Nanobody substitutions against a DUF1934 domain-containing protein

The target was a DUF1934 domain-containing protein from Eggerthia catenaformis: MNKQIHYKAIFQNNQNQNKVEYCRIGNYEYQESLHHLSFDIEETPVHISYNEHQVKLVHGTSELNFKKDIEIANSYQTPYGNIEMISKIRNMKADDHKLHLIYDLYQDNHLITTVYLLVKFEDIHS

The starting nanobody, numbered sequentially along its chain like the target, was: DVQLVESGGGLVQPGGSLRLSCAASESIYILDYFAWYRQGPGEQRELVAVILTERKTIYADSVKGRFTISRDNAKNMVYLLMSNLRPEDTAVYYCNRNDKGPWGQGTQVTVSS

Modelled complex:
Amino acid sequence: MNKQIHYKAIFQNNQNQNKVEYCRIGNYEYQESLHHLSFDIEETPVHISYNEHQVKLVHGTSELNFKKDIEIANSYQTPYGNIEMISKIRNMKADDHKLHLIYDLYQDNHLITTVYLLVKFEDIHS
Amino acid sequence: DVQLVESGGGLVQPGGSLRLSCAASESIYILDYFAWYRQGPGEQRELVAVILTERKTIYADSVKGRFTISRDNAKNMVYLLMSNLRPEDTAVYYCNRNDKGPWGQGTQVTVSS
Repeated sequence: MNKQIHYKAIFQNNQNQNKVEYCRIGNYEYQESLHHLSFDIEETPVHISYNEHQVKLVHGTSELNFKKDIEIANSYQTPYGNIEMISKIRNMKADDHKLHLIYDLYQDNHLITTVYLLVKFEDIHS
Repeated sequence: DVQLVESGGGLVQPGGSLRLSCAASESIYILDYFAWYRQGPGEQRELVAVILTERKTIYADSVKGRFTISRDNAKNMVYLLMSNLRPEDTAVYYCNRNDKGPWGQGTQVTVSS
């Protein structure tokens, strides 16, 4: 069903931070024990699937997977080749109204970023 | 939408150096990837360099060892450092985000003795 989606991410690289915030109308469904969110950021489709144990973030054709307590190898696709990264969850809170995910991305055993992601969604008021 | 503005071009002698800049109007996402393309007189636009992450770059064979692409996410900037320039590097240079339009006006680089 349609929801108002609030997306905030803070990307930390050493002592530098970049922040993005978006507010979008998107679609929400609960299927196969996963919460599914779909919306667009700058005309790129974004799909987020999650439950208490796992998260999948899809941005266009690129996909990152996360599981609680486990490091996951990811092959992040681009038109110019793939980026091999390890994802690790630092902390996660997830329910039927929000996903709060703190995660690390590693490339060649080097931490490239820590991301503080908050996605909230609510009914559209009429 | 993020707008990209190229700058830093100019007239330079063979063997010279220039640094091109690409300024983004909004914050750069860490997994955004950027490319420099160029288009010479009467030619099609061709790929020059790609930065996928700060640790993974790709170069056209014609510029390997001479050009360096880099990014500064805190400043919303992407750079192309061009060294040992040759007349065949003469072109309008364009930066691109995530392999999508729109293209900016570009910045002219002219290598002439």

All structures and outcomes here are computational predictions, judged at the binding interface, and none was measured.

Round 1 made the substitution I30W in the binder's CDR1, and it scored about level with the parent. The isoleucine had rested against target F11 and T113. Tryptophan kept both and reached target L64, M85, L105 and V115, while binder L31 lost M85. This largely hydrophobic patch apparently had room for a big ring but offered no net reward for it, and I30 stayed.

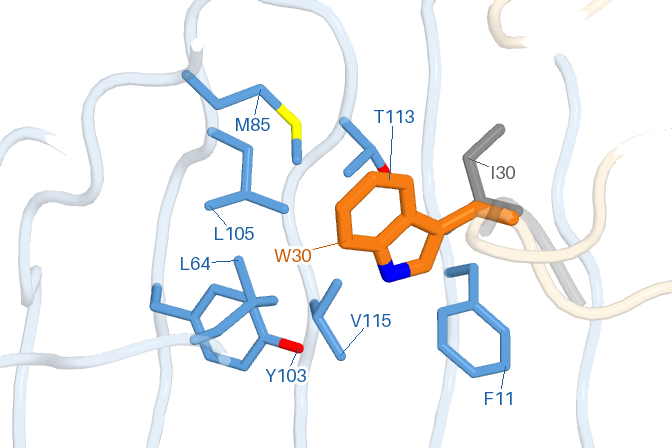
I30W near target F11, L64, M85, L105 and T113, with the old side chain gray, the new one orange and target residues blue. Here and below, any dashes link polar atoms that lie close in one sampled model; a bond that most other predictions lack is treated as absent in the text.

Round 2 combined Y29H/Y33W in CDR1 with L52I in CDR2, leaving the modelled likelihood of binding essentially unchanged. H29 still touched target F11, and W33 lay along target T78, P79 and Y80 as the tyrosine had. I52 held target T78 and I83 but let go of Y80, and binder T53, K56 and D99 each gave up a contact. These fairly conservative changes were tolerated as a set, but were not kept.

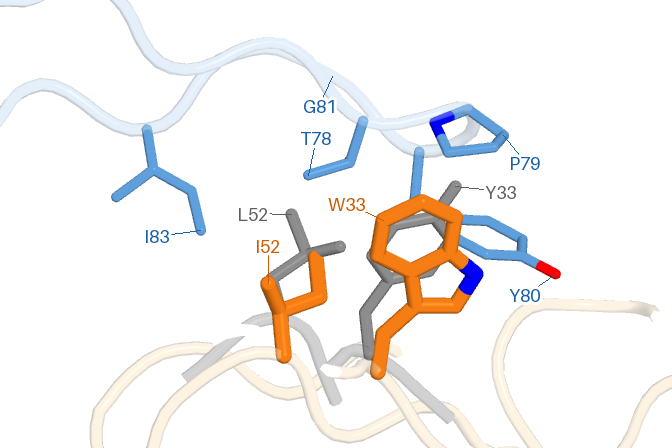
Y33W and L52I beside target T78, P79, Y80 and I83.

In round 3, R55Y in CDR2 scored much the same as the parent. Arginine had leaned on target H110, and tyrosine covered both H110 and I112. The added hydrophobic contact brought no evident benefit, so the starting design remained the parent.

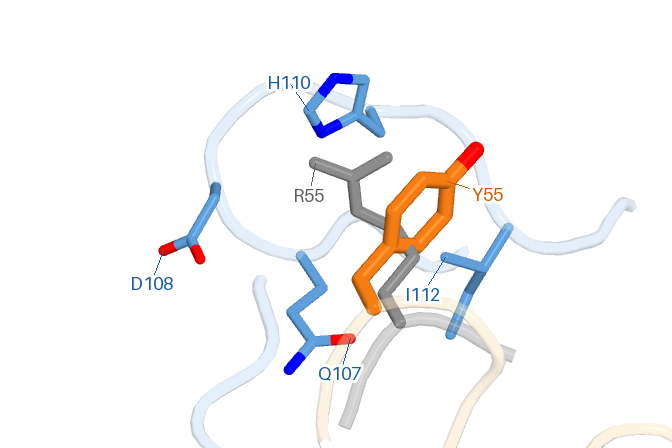
R55Y with target Q107, H110 and I112.

Round 4 tried Y29R in CDR1, which the model made more likely to bind. Tyrosine had contacted only target F11. Arginine kept that contact, added target V20 and formed a salt bridge with target E42, while binder N76 gained a hydrogen bond to target N18. A long, positively charged side chain plausibly suited a spot between hydrophobic residues and an acidic loop. This design became the parent.

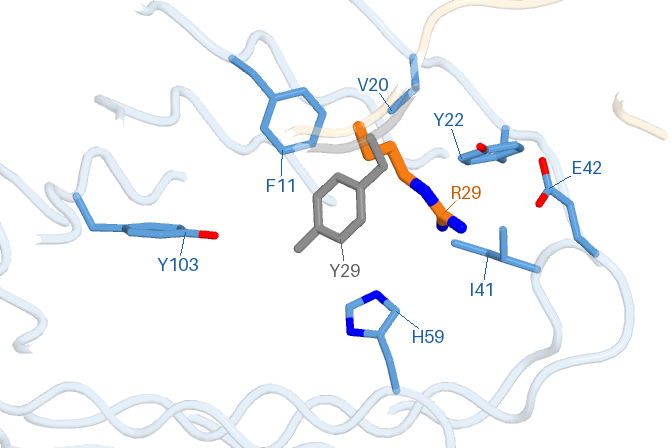
Y29R among target F11, V20, E42 and H59.

Round 5 introduced I30E and scored below the parent. Glutamate lost target F11, kept T113 and sat against M85 and L105. Binder R29 traded target V20 for H59, and binder N73 lost its backbone hydrogen bond to target N18. The likely cost was stripping water from a carboxylate in hydrophobic surroundings, and the substitution was dropped.

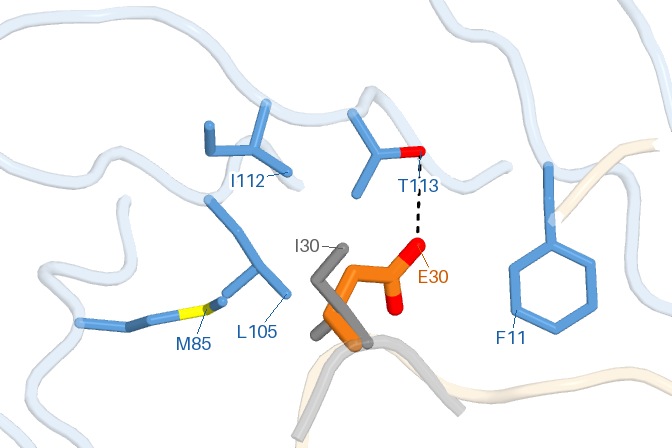
I30E near target F11, M85, L105 and T113, with the old binder laid onto the new pose.

Round 6 changed all three CDRs with I28H/T53Q/D99F, and the variant was far less likely to bind, by the model. In the parent, the I28 backbone had hydrogen-bonded to target N18, T53 had touched target I83 and bonded to Q107, and D99 had lain against target P79 and Y80, bonding to the latter. The variant could not be placed reliably on the target, so there were no new contacts to read and no way to single out a cause.

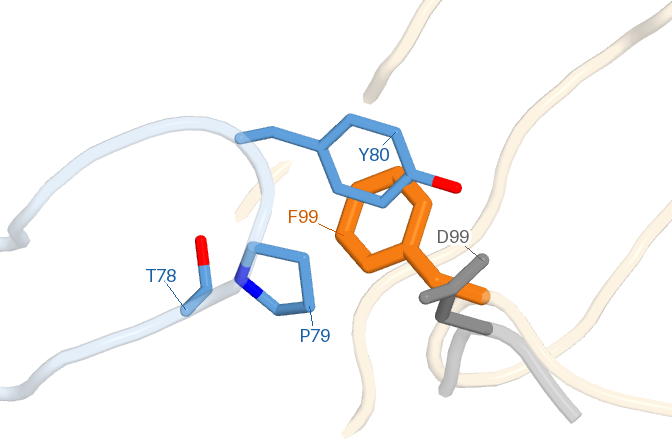
D99F near target T78, P79 and Y80, with the variant laid onto the earlier design's pose.

Round 7 brought E26N/T53A/G101E, again one substitution per CDR, and scored above the parent. E26 had sat close to the like charge of target E42, whereas neutral asparagine settled against that residue. A53 kept target I83 but gave up the threonine's hydrogen bond to Q107. Position 101 made no consistent target contact before or after.

CDR1 also rearranged. The binder's S27 backbone bonded to target E42, its L31 reached target S62, and its R29 left target F11 for H59, while hydrogen bonds to target N18 and K19 were lost. Relief of charge repulsion is an attractive explanation, but no substitution was isolated. All three were carried forward.

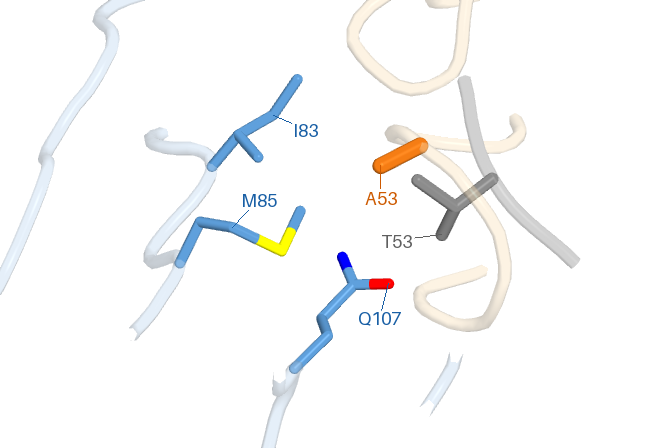
T53A beside target I83, M85 and Q107.

With Y33S in CDR1, round 8 fell far below the parent. The tyrosine ring had spanned target T78, P79, Y80 and I83, and serine reached only Y80. The binder shifted, picking up hydrogen bonds to Y80 through its N96 and D99 but losing the CDR1 contacts with target E42, H59 and S62. Since tryptophan had been tolerated here in round 2, a broad aromatic face seemed to be what held the pose.

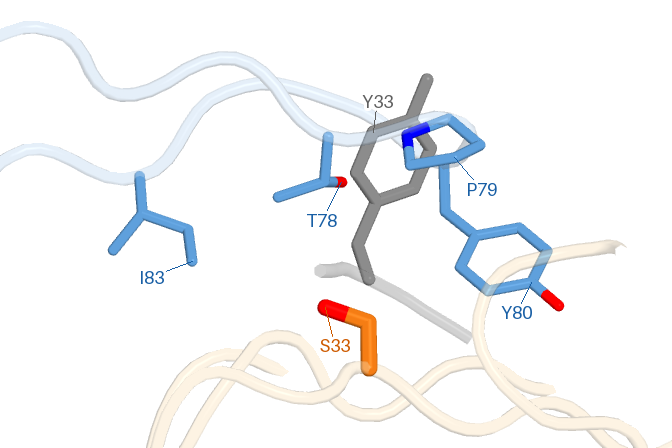
Y33S against target T78, P79, Y80 and I83.

Round 9 tested R55H, which the model rated less likely to bind. In this parent, arginine lay across target Q107, H110 and I112. Histidine kept the backbone hydrogen bond to Q107 and the contacts with H110 and I112, but no longer nestled against Q107. Shorter reach may have mattered. Positive charge alone was a weaker explanation, given that tyrosine had been tolerated in an earlier parent. R55 stayed.

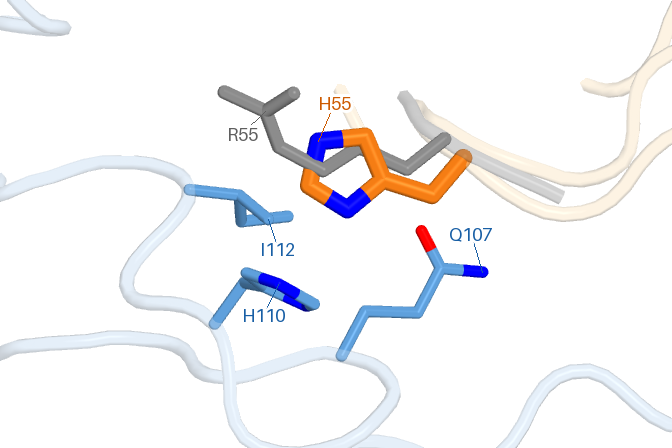
R55H alongside target Q107, H110 and I112.

Round 10 rewrote the middle of CDR1 with R29T/I30H/L31Q and scored far lower than the parent. T29 moved from target H59 to F11. H30 kept target F11 and L105 and exchanged T113 for L64 and M85. Q31 left target L64, touched H59 and made hydrogen bonds to target S62 and Y76. Elsewhere, binder L52 lost its backbone bond to target Q107. The new polar contacts probably could not repay the loss of two aliphatic side chains from a hydrophobic surface, though the three effects could not be separated.

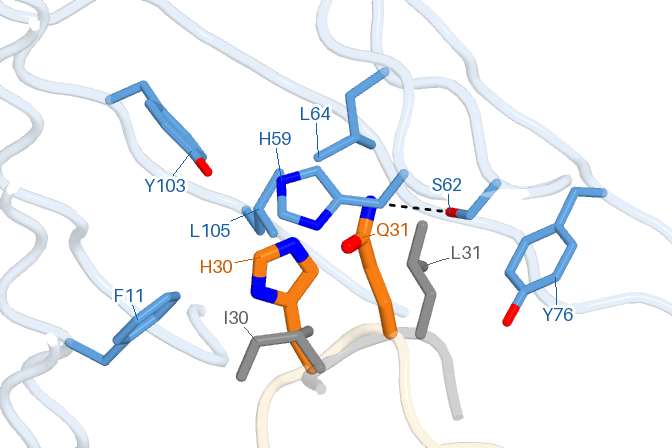
I30H and L31Q among target F11, H59, S62, L64, Y76 and L105.

R29L, in round 11, was about as likely to bind as the parent, by the model. Leucine still touched target H59 but could not make arginine's hydrogen bond to it. With the salt bridge from round 4 already absent in this parent, neither the charge nor that bond appeared necessary. The parent was retained.

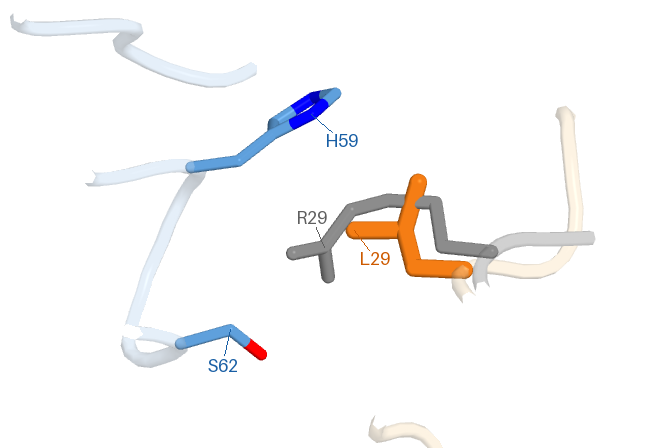
R29L next to target H59 and S62.

Round 12 joined R29W and R55E with N96S in CDR3, and the score dropped far below the parent's. W29 contacted target F11 and H59 without the old hydrogen bond. E55 kept its backbone bond to target Q107 and hydrogen-bonded to H110, but no longer lay against Q107. S96, like the asparagine, only grazed target Y80. Binder L52, A53 and E54 lost contacts with target Y80, I83 and Q107, respectively. That suggested a loosened CDR2, without showing which substitution loosened it.

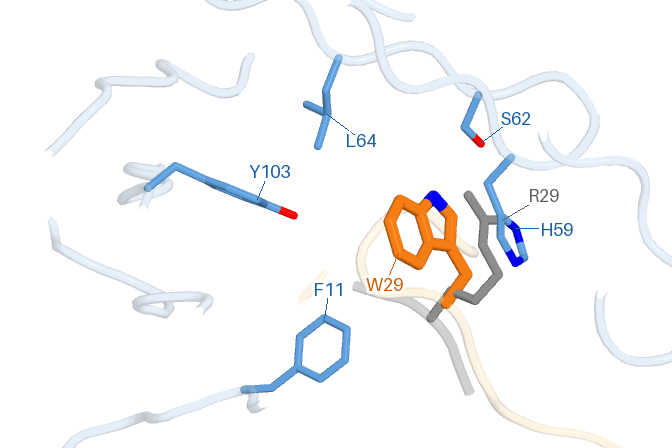
R29W near target F11, H59, S62 and L64.

For round 13 the substitutions were N26E/L52F/R55P, and the model found binding much less likely. E26 brought a negative charge back to the acidic loop, this time near target E43. L52 had fitted against target T78, Y80, G81 and I83, with a backbone bond to Q107, and phenylalanine kept only Y80 and I83. Proline, which has no backbone NH to donate, lost position 55's bond to target Q107 and scarcely reached I112. Any of the three could have contributed.

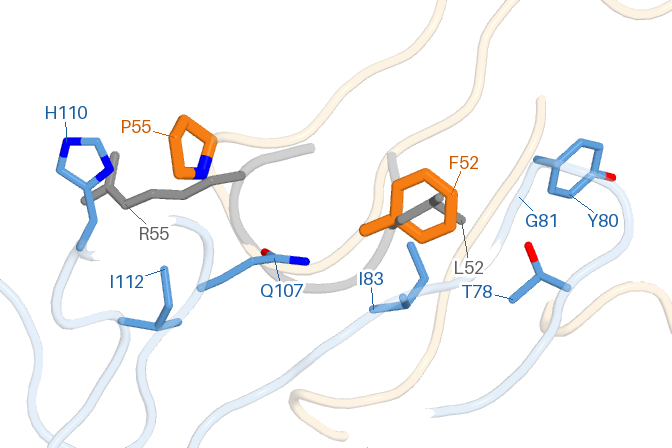
L52F and R55P with target T78, Y80, I83, Q107, H110 and I112.

Round 14 made L52P alone and scored far below the parent. No trustworthy placement emerged, so the leucine's contacts had no counterpart to compare. Proline may have distorted the CDR2 backbone that met target Q107, besides filling less of the space between target T78, Y80 and I83.

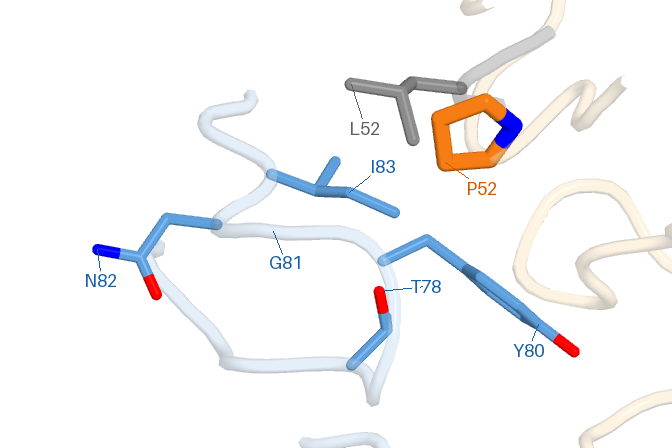
L52P near target T78, Y80, G81 and I83.

In round 15, N26F/R29V/L52G was far less likely to bind, according to the model. The parent's residues had contacted target E42, H59 and the T78 to I83 stretch, respectively, but the variant's position on the target was too uncertain to interpret. Removing the leucine side chain was a reasonable suspect, although the two CDR1 substitutions could not be excluded.

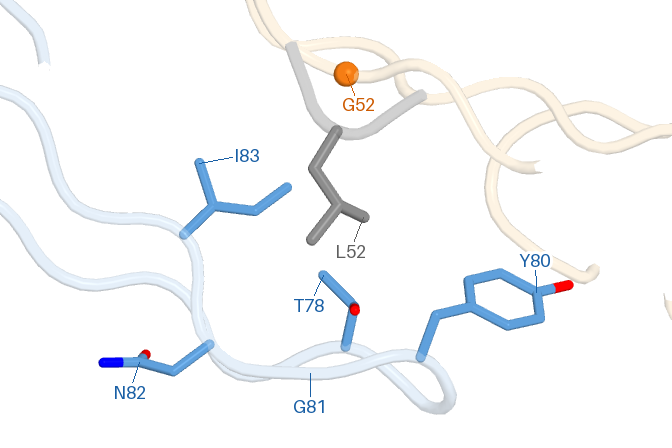
L52G near target T78, Y80, G81 and I83.

Round 16 tested L52F by itself, and it scored far beneath the parent. The ring touched target T78, Y80 and I83 but lost G81 and the backbone bond to Q107. Binder Y33 and A53 both came away from target I83, and binder E54 lost its own backbone bond to Q107. The site seemed to need a compact aliphatic residue, with the ring crowding its neighbours out of place. This substitution alone could have accounted for a large loss in round 13.

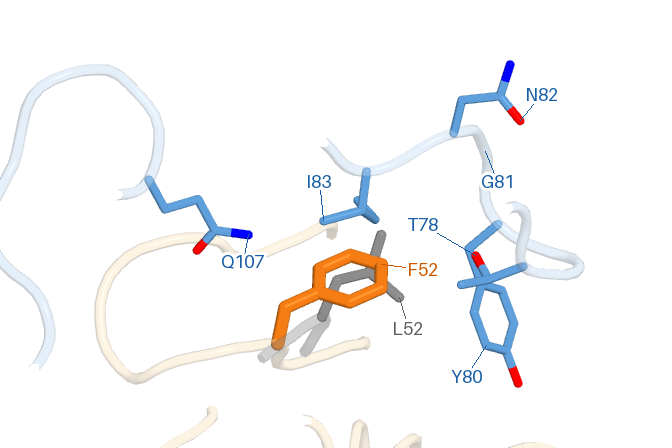
L52F among target T78, Y80, G81, I83 and Q107.

Round 17 restored the starting residue with R29Y, and the model judged it more likely to bind than the parent. Tyrosine lay against target H59 without arginine's hydrogen bond, and binder I30 gained target I112. In the starting design the same tyrosine had faced F11 and scored below arginine, so the preference apparently depended on how CDR1 sat. A ring may have covered H59 better than arginine or leucine, though the contacts alone did not establish that. This became the parent.

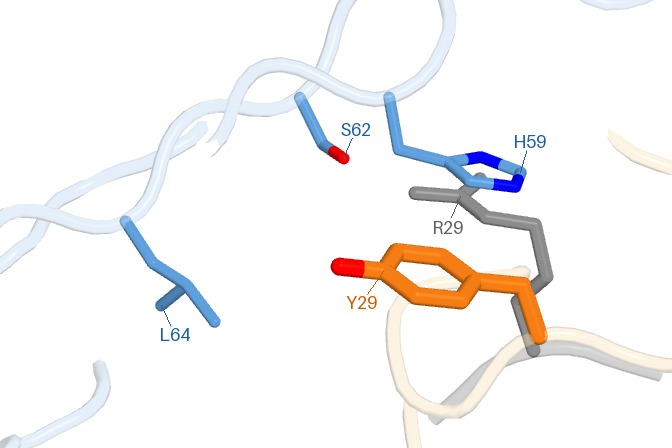
R29Y beside target H59, S62 and L64.

Round 18 tried I30Y, which scored far below the parent. Tyrosine kept target F11 and L105, reached L64 and hydrogen-bonded to target Y103, but abandoned I112 and T113. Bulk alone was an unlikely cause, since tryptophan had been tolerated in the starting design. Tryptophan had kept T113, however, and tyrosine may also have paid for burying its hydroxyl. I30 was retained.

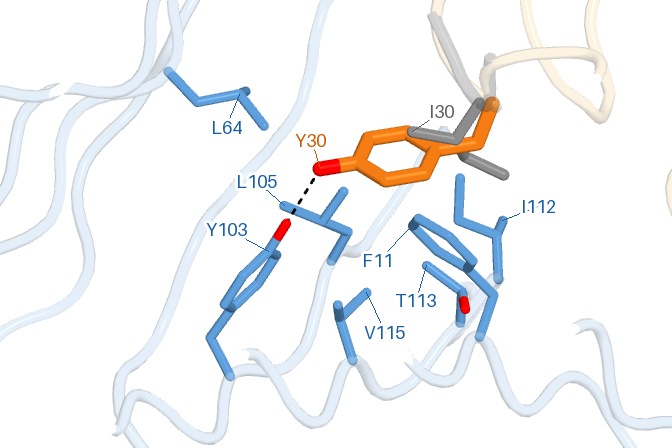
I30Y among target F11, L64, Y103, L105, I112 and T113.

The best design was the one from round 17. It scored far above the start, with a confidently predicted interface, and differed from it only by E26N/T53A/G101E, since position 29 had returned to tyrosine.

Its sequence was: DVQLVESGGGLVQPGGSLRLSCAASNSIYILDYFAWYRQGPGEQRELVAVILAERKTIYADSVKGRFTISRDNAKNMVYLLMSNLRPEDTAVYYCNRNDKEPWGQGTQVTVSS

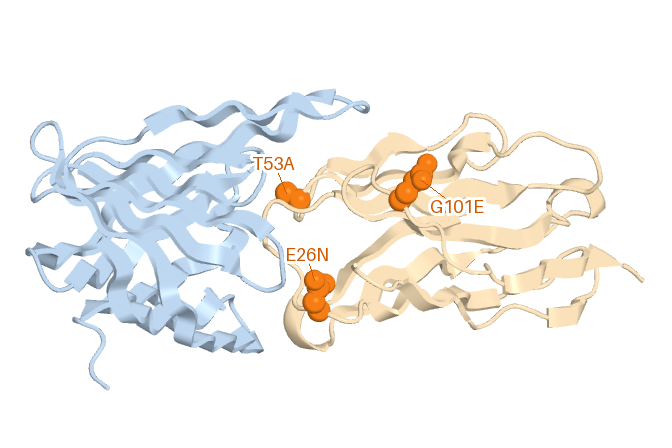
The whole final complex, with the target pale blue, the binder pale orange and the side chains that differ from the start as orange spheres.

The predictions favored a binder that enclosed the target's T78 to I83 stretch. An aromatic residue at binder position 33 and leucine at 52 carried this part of the interface, with binder A35, Y37, L47, V50 and I58 gathered around target Y80. Serine at 33 and phenylalanine or proline at 52 were strongly disfavored, while W33 and I52 were tolerated together. The preferred CDR2 also kept its backbone hydrogen bonds to target Q107, with a long side chain at binder position 55 across target H110 and I112. Arginine served there, tyrosine matched it in the starting design, and histidine scored lower.

In CDR1, the model favored hydrophobic coverage of the target's strands, with binder I30 against target F11, L105, I112 and T113, and binder L31 against target L64 and M85. Glutamate and tyrosine at 30 were substitutions to avoid. Position 29 depended on context, favoring arginine when it could reach target E42 and tyrosine once it faced target H59. Finally, the best-scoring designs had neutral asparagine at binder position 26, beside the target's acidic E42 and E43 loop, although that benefit was only ever seen together with T53A and G101E.